The binder covers a largely helical surface of YgaV, a putative bacterial helix-turn-helix transcriptional regulator, where a patch rich in leucine and phenylalanine is bordered by charged side chains and a short polar loop.

The target sequence is: MDTLNATRALGALSQESRLEAFRMLVQAGPEGMAAGEVARALGVPHNTMSSHLGILANAGLVGSRREGRSIIYTPDFAGIRALLSFLMEDCCQGRPEDCAPVLDRVLQGCCAGPARAGATADPAQTAQPADSVGNRRTTP

The starting minibinder, 63 residues long, is: MEKWLEKFKKEKSDEYELLFKKLFSGLNKEEADRTFKEAEENGLSAKTGFIIFVIKLIFSPPN

Predicted complex (target, then binder):
């Protein structure tokens, strides 16, 4: 993930209905939702919702699969993880004391381990961000 | 909102300034200001506050 891709991802979230559609898909999880389901839930016209989902897909934040005659949209957790890892690469390495008190409750999955499994304070998971500290020779 | 941008400049966080401007080009800024104020009250950088906001943005239930 680079700055251009991160900008694209945040730009895709920079519209209220599009953000709400994305949040709904994240809450639905891997099972996902059809475009019509999302549109109905948010009171948004179908064609507008299809455009929103296309923008989110192009940004790498959602994926889709075919189930019979329907297209099911899902959150792209790999894309979401990549975005958050990009943003946090500097935070966890440069300012750990700033991150720990407040961020642990919100960011536990990023620095401490799997976020979706329920935040656990596993020191072994936290050690992986320390590898990024040693990476200065490959990035700056 | 302008206070966020000023903080990013002071922290030499040009990438985060760009990302912040992109995200808030089309979103309501009230929750962002609330998140920034919370980060400031806990002594956190604007960068950290922005990261917290993005995580809340992604994982909050829809309105």
């Amino acid at each position: 993930m680079d700055t251009l891709n991160a900008t694209r991802a945040l730009g895709a979230l920079s519209q209220e209905s599009r953000l709400e559609a994305f949040r709904m898909l994240v809450q639905a999880g891997p099972e996902g939702m059809a475009a019509g389901e999302v549109a109905r839930a948010l009171g948004v016209p179908h064609n507008t919702m299809s455009s929103h989902l296309g923008i989110l897909a192009n940004a790498g934040l959602v994926g889709s699969r075919r189930e019979g005659r329907s297209i099911i949209y899902t959150p792209d957790f790999a894309g979401i993880r990549a975005l958050l890892s990009f943003l946090m690469e500097d935070c966890c390495q440069g300012r750990p004391e700033d991150c720990a008190p407040v961020l642990d409750r919100v960011l536990q999955g990023c620095c401490a381990g799997p976020a979706r499994a329920g935040a656990t304070a596993d020191p072994a998971q936290t050690a992986q961000p320390a590898d990024s500290v040693g990476n200065r020779r490959t990035t700056p | 909102m302008e206070k966020w941008l000023e903080k990013f400049k002071k922290e030499k966080s040009d990438e985060y300034e760009l990302l912040f401007k992109k995200l808030f080009s089309g979103l309501n800024k009230e929750e962002a200001d609330r998140t920034f104020k919370e980060a400031e009250e806990n002594g956190l950088s604007a960068k950290t506050g922005f990261i917290i906001f993005v995580i809340k943005l992604i994982f909050s239930p829809p309105n």

All structures and binding effects described here come from computational prediction, not from laboratory measurement.

At the start, the binder's helix 2 lies along target Thr3 to Gly11, and the following loop hydrogen-bonds to target Ser14. Helix 4 sets nonpolar side chains against target Leu10, Phe22, Leu84 and Leu87. Each round makes several swaps in the working design, the best binder so far, and is judged against it.

Round 1 makes the swaps E15L+N42K+K47S, which are predicted to be severely damaging. Binder Glu15 normally hydrogen-bonds to target Thr3, and binder Lys47 forms a salt bridge with target Asp90. Losing that charge pair may matter, but the variant cannot be placed reliably on the target, so the cause is uncertain.

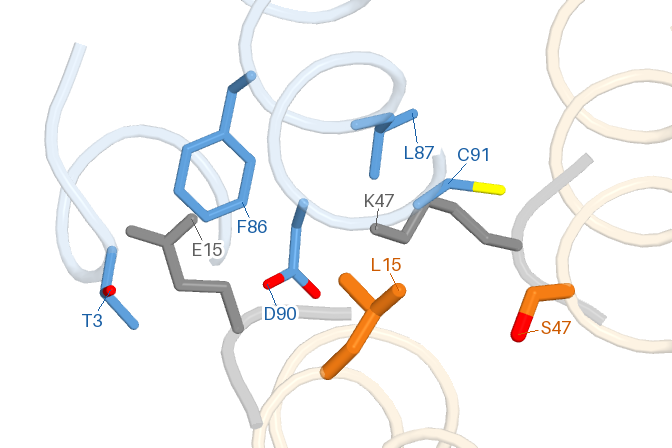
E15L and K47S are shown near target Thr3, Phe86 and Asp90, with old side chains gray, new ones orange and target residues blue. The close-ups each come from a single predicted structure, whose polar contacts are dashed; the text counts only contacts that most of the models share.

In round 2, L18S+K22S+L57W is predicted to be highly damaging, and no dependable complex emerges. Binder Lys22 ordinarily lies against target Thr7 and Gly11, and binder Leu57 against target Leu13 and Leu19. Serine may be too short for the first site, or tryptophan too bulky for the second.

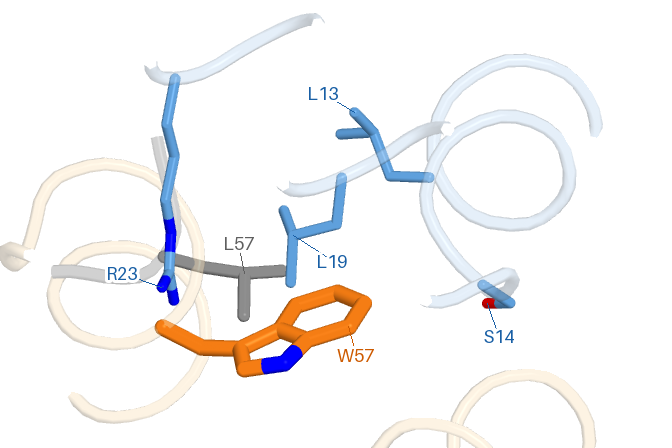
L57W is shown with target Leu13, Leu19 and Arg23.

Round 3 tries Y16H+T48M+I55R, predicted to be tolerated, with little net change. Binder His16 keeps tyrosine's hydrogen bond to the backbone of target Leu87, and the longer Met48 reaches target Cys91 and Val102. Binder Arg55 gives up target Leu84 but hydrogen-bonds to the backbone of target Val106. Gains and losses may cancel, and the starting binder remains the working design.

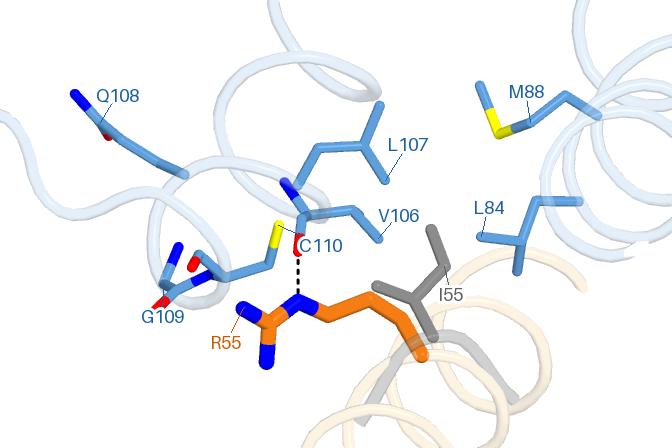
I55R appears among target Leu84, Met88 and Val106.

For round 4, E15L+S25E+N42W+N63Q is predicted to be advantageous. Binder Leu15 loses the hydrogen bond to target Thr3 but rests against both it and Phe86, whose aromatic ring plausibly suits a nonpolar neighbor. Binder Gln63 adds packing to its backbone hydrogen bond with target Glu20. Binder Glu25 only grazes target Ser14, serine's former hydrogen-bond partner, and binder Trp42 makes no lasting contact. No single swap can be credited, and all four enter the working design.

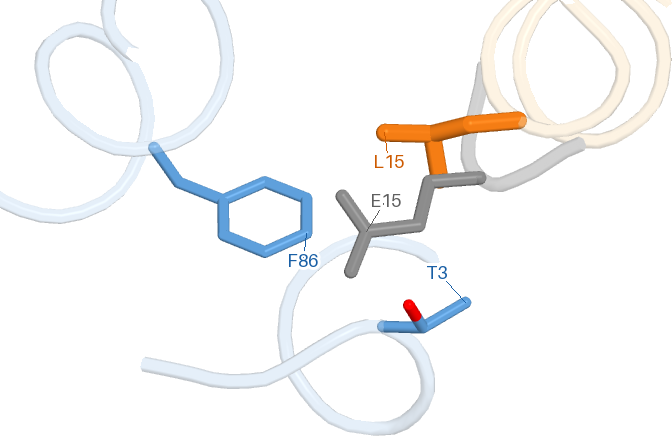
E15L is drawn beside target Thr3 and Phe86.

The swaps of round 5, L18K+F36I+E41K, are predicted to be very damaging and leave the binder's position unresolved. Binder Leu18 only brushes target Thr3 and Thr7, while the other two sites, in helix 3, have no regular target partner. The contacts do not explain the loss.

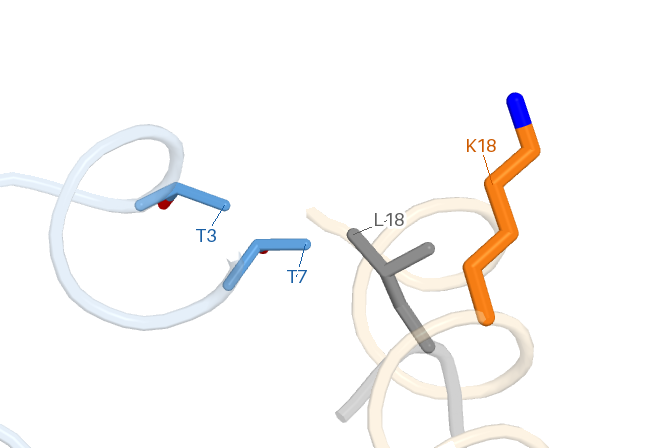
L18K, laid onto the earlier design's pose, is shown by target Thr3 and Thr7.

Round 6 introduces L27Q+I51L+V54I+L57V, a set predicted to be severely damaging. In the working design, loop residue Leu27 covers target Ser14 to Glu16 and Leu19, while the three helix 4 residues meet target leucines and their neighbors. The variant gives no trustworthy arrangement. A polar residue at position 27 could be responsible, as could altered branching along helix 4.

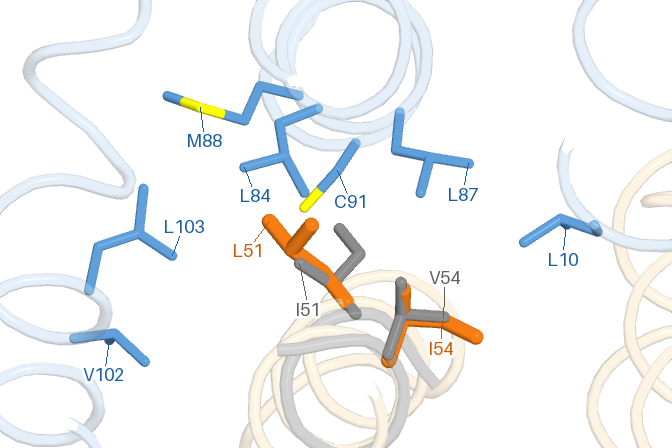
I51L and V54I are shown with target Leu10, Leu87 and Met88.

With L27M+W42N+T48Y+S60E, round 7 is predicted to be strongly damaging, and again the binder has no clear placement. Binder Thr48 previously touches target Val102, where a tyrosine ring may not fit. Flexible methionine might also reproduce the packing of binder Leu27 poorly.

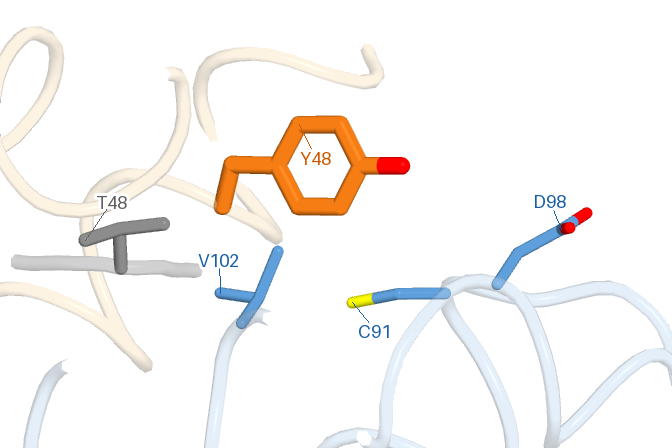
T48Y appears near target Cys91, Asp98 and Val102.

Round 8 tests Y16F+G43I+K56R, predicted to be highly damaging. Phenylalanine lacks the hydroxyl that lets binder Tyr16 hydrogen-bond to the backbone of target Leu87, and isoleucine may strain the binder loop at Gly43. Without a credible model of the complex, both explanations remain conjecture.

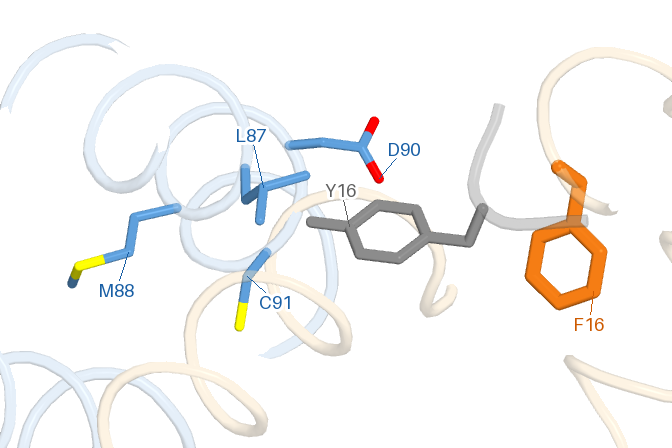
Y16F, laid onto the earlier design's pose, is drawn with target Leu87 and Asp90.

In round 9, Y16H+K29T+K56E is predicted to be advantageous. Binder Lys56 merely skims target Arg23, a like charge, whereas its glutamate replacement forms a salt bridge with target Arg105. Binder His16 packs less than tyrosine but retains the hydrogen bond to target Leu87, and binder Thr29 stays off the interface. The charge reversal is a plausible contributor, though not isolated. The working design takes all three swaps.

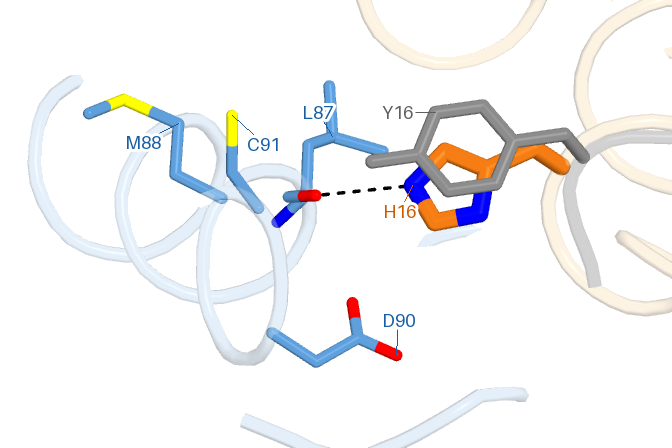
Y16H is shown beside target Leu87, Asp90 and Cys91.

Round 10 brings K22N+I55F+I58F+Q63R, and the combination is predicted to be severely damaging. Binder Phe58 adds target Leu13, Leu83 and Leu84 to isoleucine's partners, while binder Phe55 exchanges target Leu84 for Cys110. Binder Asn22 hydrogen-bonds to the backbone of target Thr7 but leaves Gly11, and binder Arg63 lets go of target Glu20. Wider contact need not mean better fit, since the rings may crowd the site.

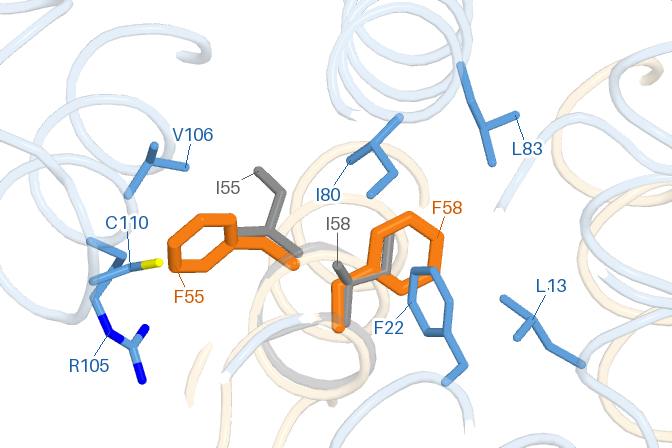
I58F and I55F appear with target Leu13, Phe22, Ile80 and Val106.

L23H+I51Q+F59L+Q63H, in round 11, is predicted to be very damaging, with no reliable docking. Binder Leu23 ordinarily meets target Leu10 and Leu13, and binder Ile51 meets target Leu87, Met88 and Val102. Polar replacements probably suit these oily surfaces badly, and shrinking binder Phe59 may loosen its fit against target Val26.

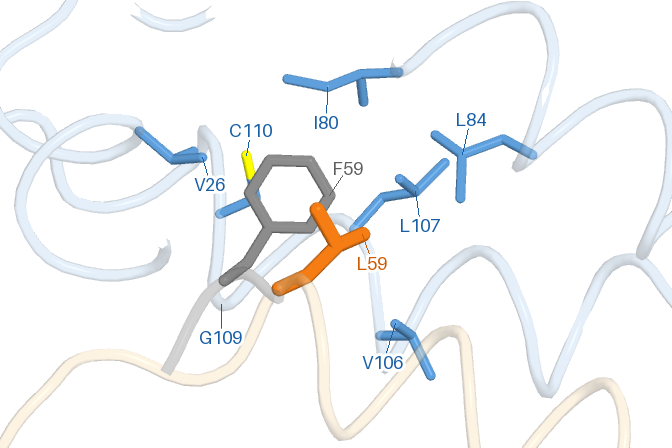
F59L is drawn among target Val26, Leu84 and Cys110.

Round 12 applies K22L+F24S+L44M, predicted to be damaging. Binder Leu22 keeps lysine's contacts and adds target Leu10, but binder Met44 loses target Asp98, and helix 2 loses packing at target Thr3 and Ala6. Binder position 24 hardly meets the target either way, so removing its ring might instead unsettle the binder's own fold.

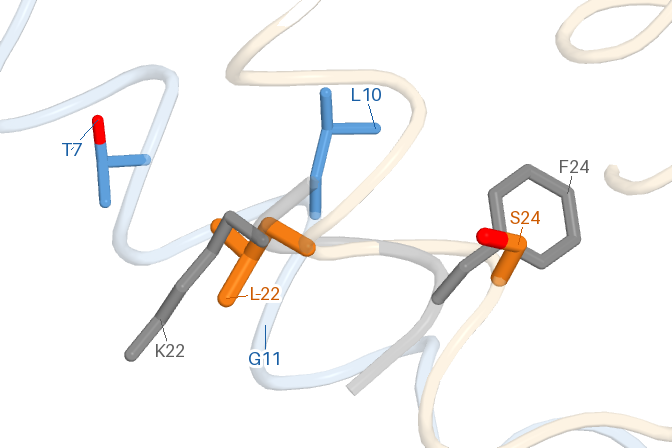
K22L and F24S are shown with target Thr7, Leu10 and Gly11.

In round 13, L19E+E31R+E56D is predicted to be strongly damaging, and the complex is left undefined. Binder Leu19 normally sits on target Ala6, Thr7 and Leu10, an unlikely home for a charge. The swaps also reverse binder Glu31 and shorten Glu56, endangering their respective salt bridges with target Arg23 and Arg105.

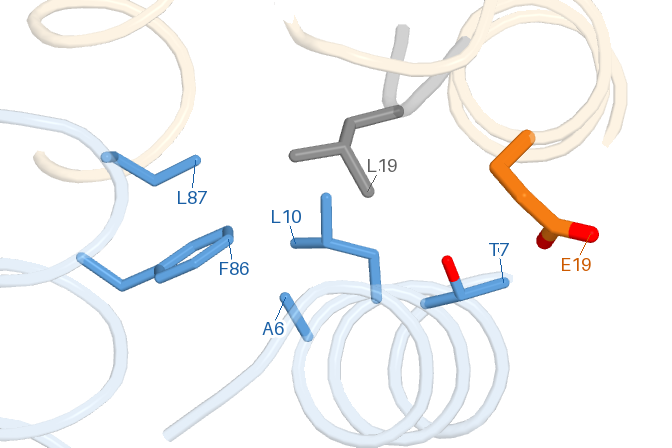
L19E, laid onto the earlier design's pose, appears by target Ala6, Thr7 and Leu10.

Round 14 combines E17V+L44K+E56R and is predicted to be damaging. Binder Lys44 abandons leucine's contacts with target Asp98 and Pro101, and binder Arg56 forfeits the salt bridge to target Arg105, ending up near target Arg23. Positive charge may be unwelcome beside these arginines. Binder Val17 stays clear of the target.

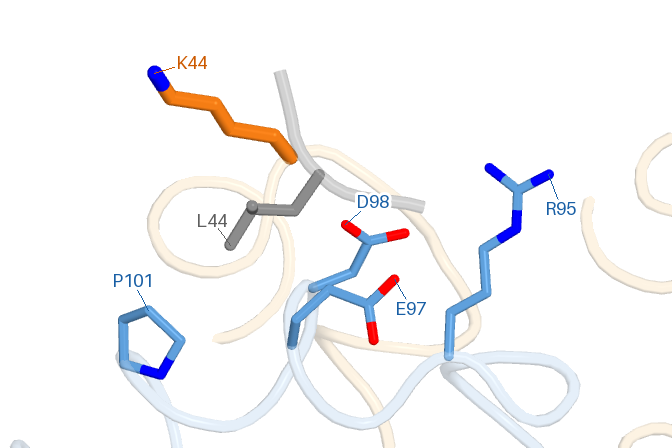
L44K is drawn near target Arg95, Asp98 and Pro101.

For round 15, W4Y+K12G+E17V is predicted to be advantageous. None of these positions holds a consistent target contact before or after. Elsewhere, binder His16, Leu18 and Glu25 gain contacts with target Asp90, Thr7 and Ser14 respectively, while binder His16 loses its hydrogen bond and Leu19 some packing. These shifts offer no clear explanation, and the effect may act through the binder's shape. All three swaps join the working design.

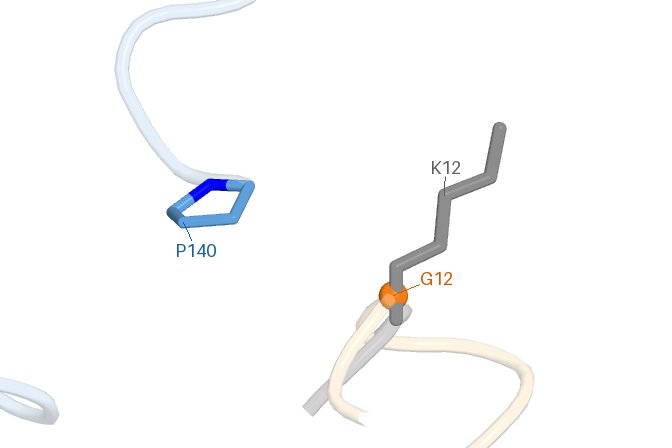
K12G is shown with target Pro140, with the old binder laid onto the new pose.

Round 16 makes D33E+T48M+I55R, predicted to be highly damaging. Binder Met48 reaches target Cys91 and Val102, and binder Glu33 lies outside the interface. Binder Arg55 retains target Leu84 and Val106 but brings a charge to these nonpolar residues. The newly gained contacts of binder Leu18 and Glu25 disappear, which suggests a change in seating.

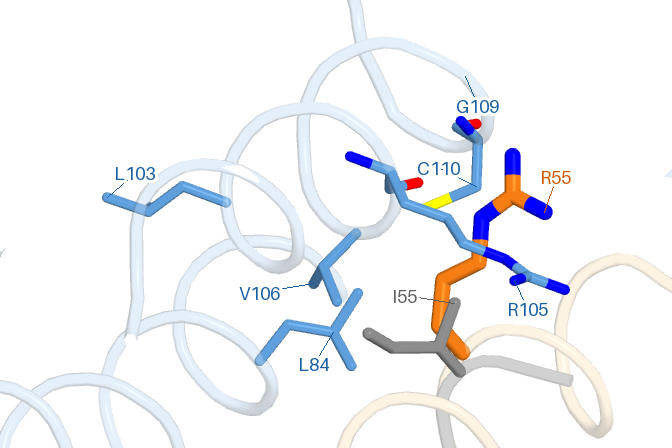
I55R appears with target Leu84, Arg105 and Val106.

In round 17, S13T+L15R+L19D+G26L is predicted to be severely damaging, yielding no convincing bound structure. Charges replace the binder leucines that meet target Phe86 and Leu10, probably spoiling that packing. Replacing binder Gly26 may also distort the loop whose backbone hydrogen-bonds to target Ser14.

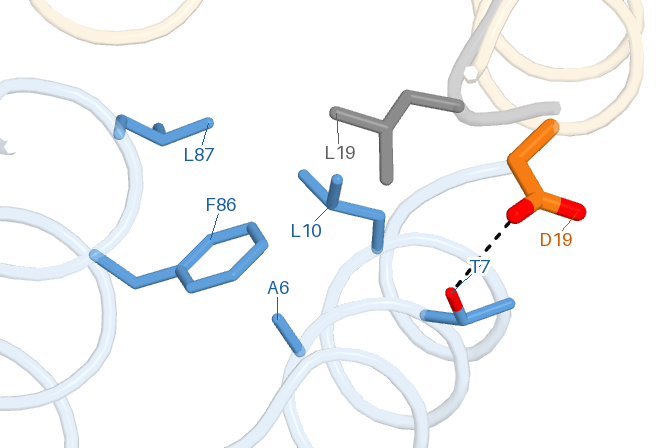
L19D is shown near target Ala6, Leu10 and Phe86.

Round 18 tries F24L+T48M+I55R, which is predicted to be very damaging. Binder Met48 meets target Cys91 and binder Arg55 hydrogen-bonds to the backbone of target Val106, yet binder Leu18 and Glu25 again lose their contacts. Binder position 24 stays peripheral. The pair shared with round 16, T48M+I55R, is the likely cause, although its tolerance in round 3 suggests that the cost depends on the surrounding sequence.

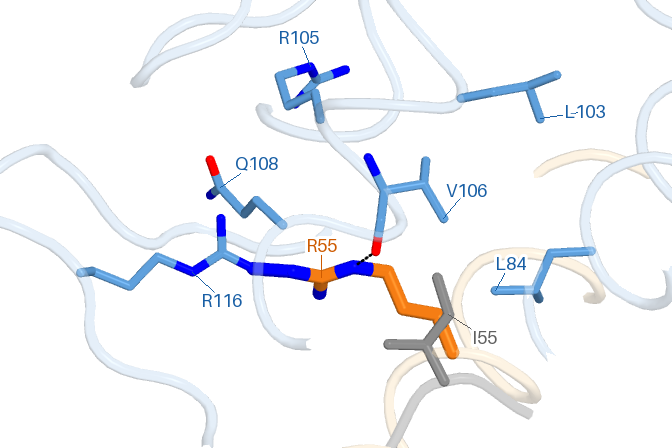
I55R is drawn among target Leu84, Val106 and Gln108.

The best design overall is that of round 15, predicted to bind far better than the start. It carries W4Y+K12G+E15L+Y16H+E17V+S25E+K29T+N42W+K56E+N63Q.

Its sequence is: MEKYLEKFKKEGSDLHVLLFKKLFEGLNTEEADRTFKEAEEWGLSAKTGFIIFVIELIFSPPQ

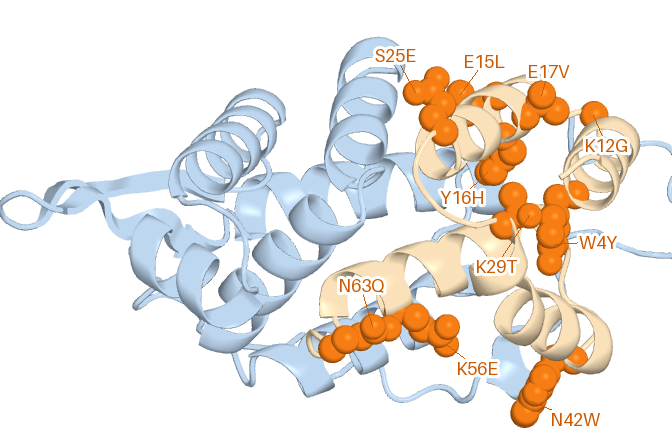
The whole final complex is shown with the target pale blue, the binder pale orange and side chains that differ from the start as orange spheres.

For this target, the predictions favor a nonpolar binder face of closely matched shape. On helix 4, Phe50, Ile51, Val54 and Ile55 cover target Leu10, Leu84, Leu87 and Val106, while binder Leu57, Ile58 and Phe59 cover target Leu19, Phe22, Val26 and Ile80. On helix 2, leucines at 15, 19 and 23 meet target Phe86 or Leu10, and binder Lys22 lies along target Thr7 and Gly11.

Around this face, the favored design directs backbone hydrogen bonds from positions 22, 23, 25 and 26 to target Ser14, with binder Leu27 packed alongside, and from its Gln63 to target Glu20. Glutamate appears preferable to a positive residue at binder position 56, although its salt bridge does not persist in the final model.

Because the swaps come in groups, each preference is an inference. With that caution, the predictions argue against charge at binder position 19, polar side chains at 23, 27 and 51, larger aromatic rings at 55, 57 and 58, and methionine at 48 paired with arginine at 55.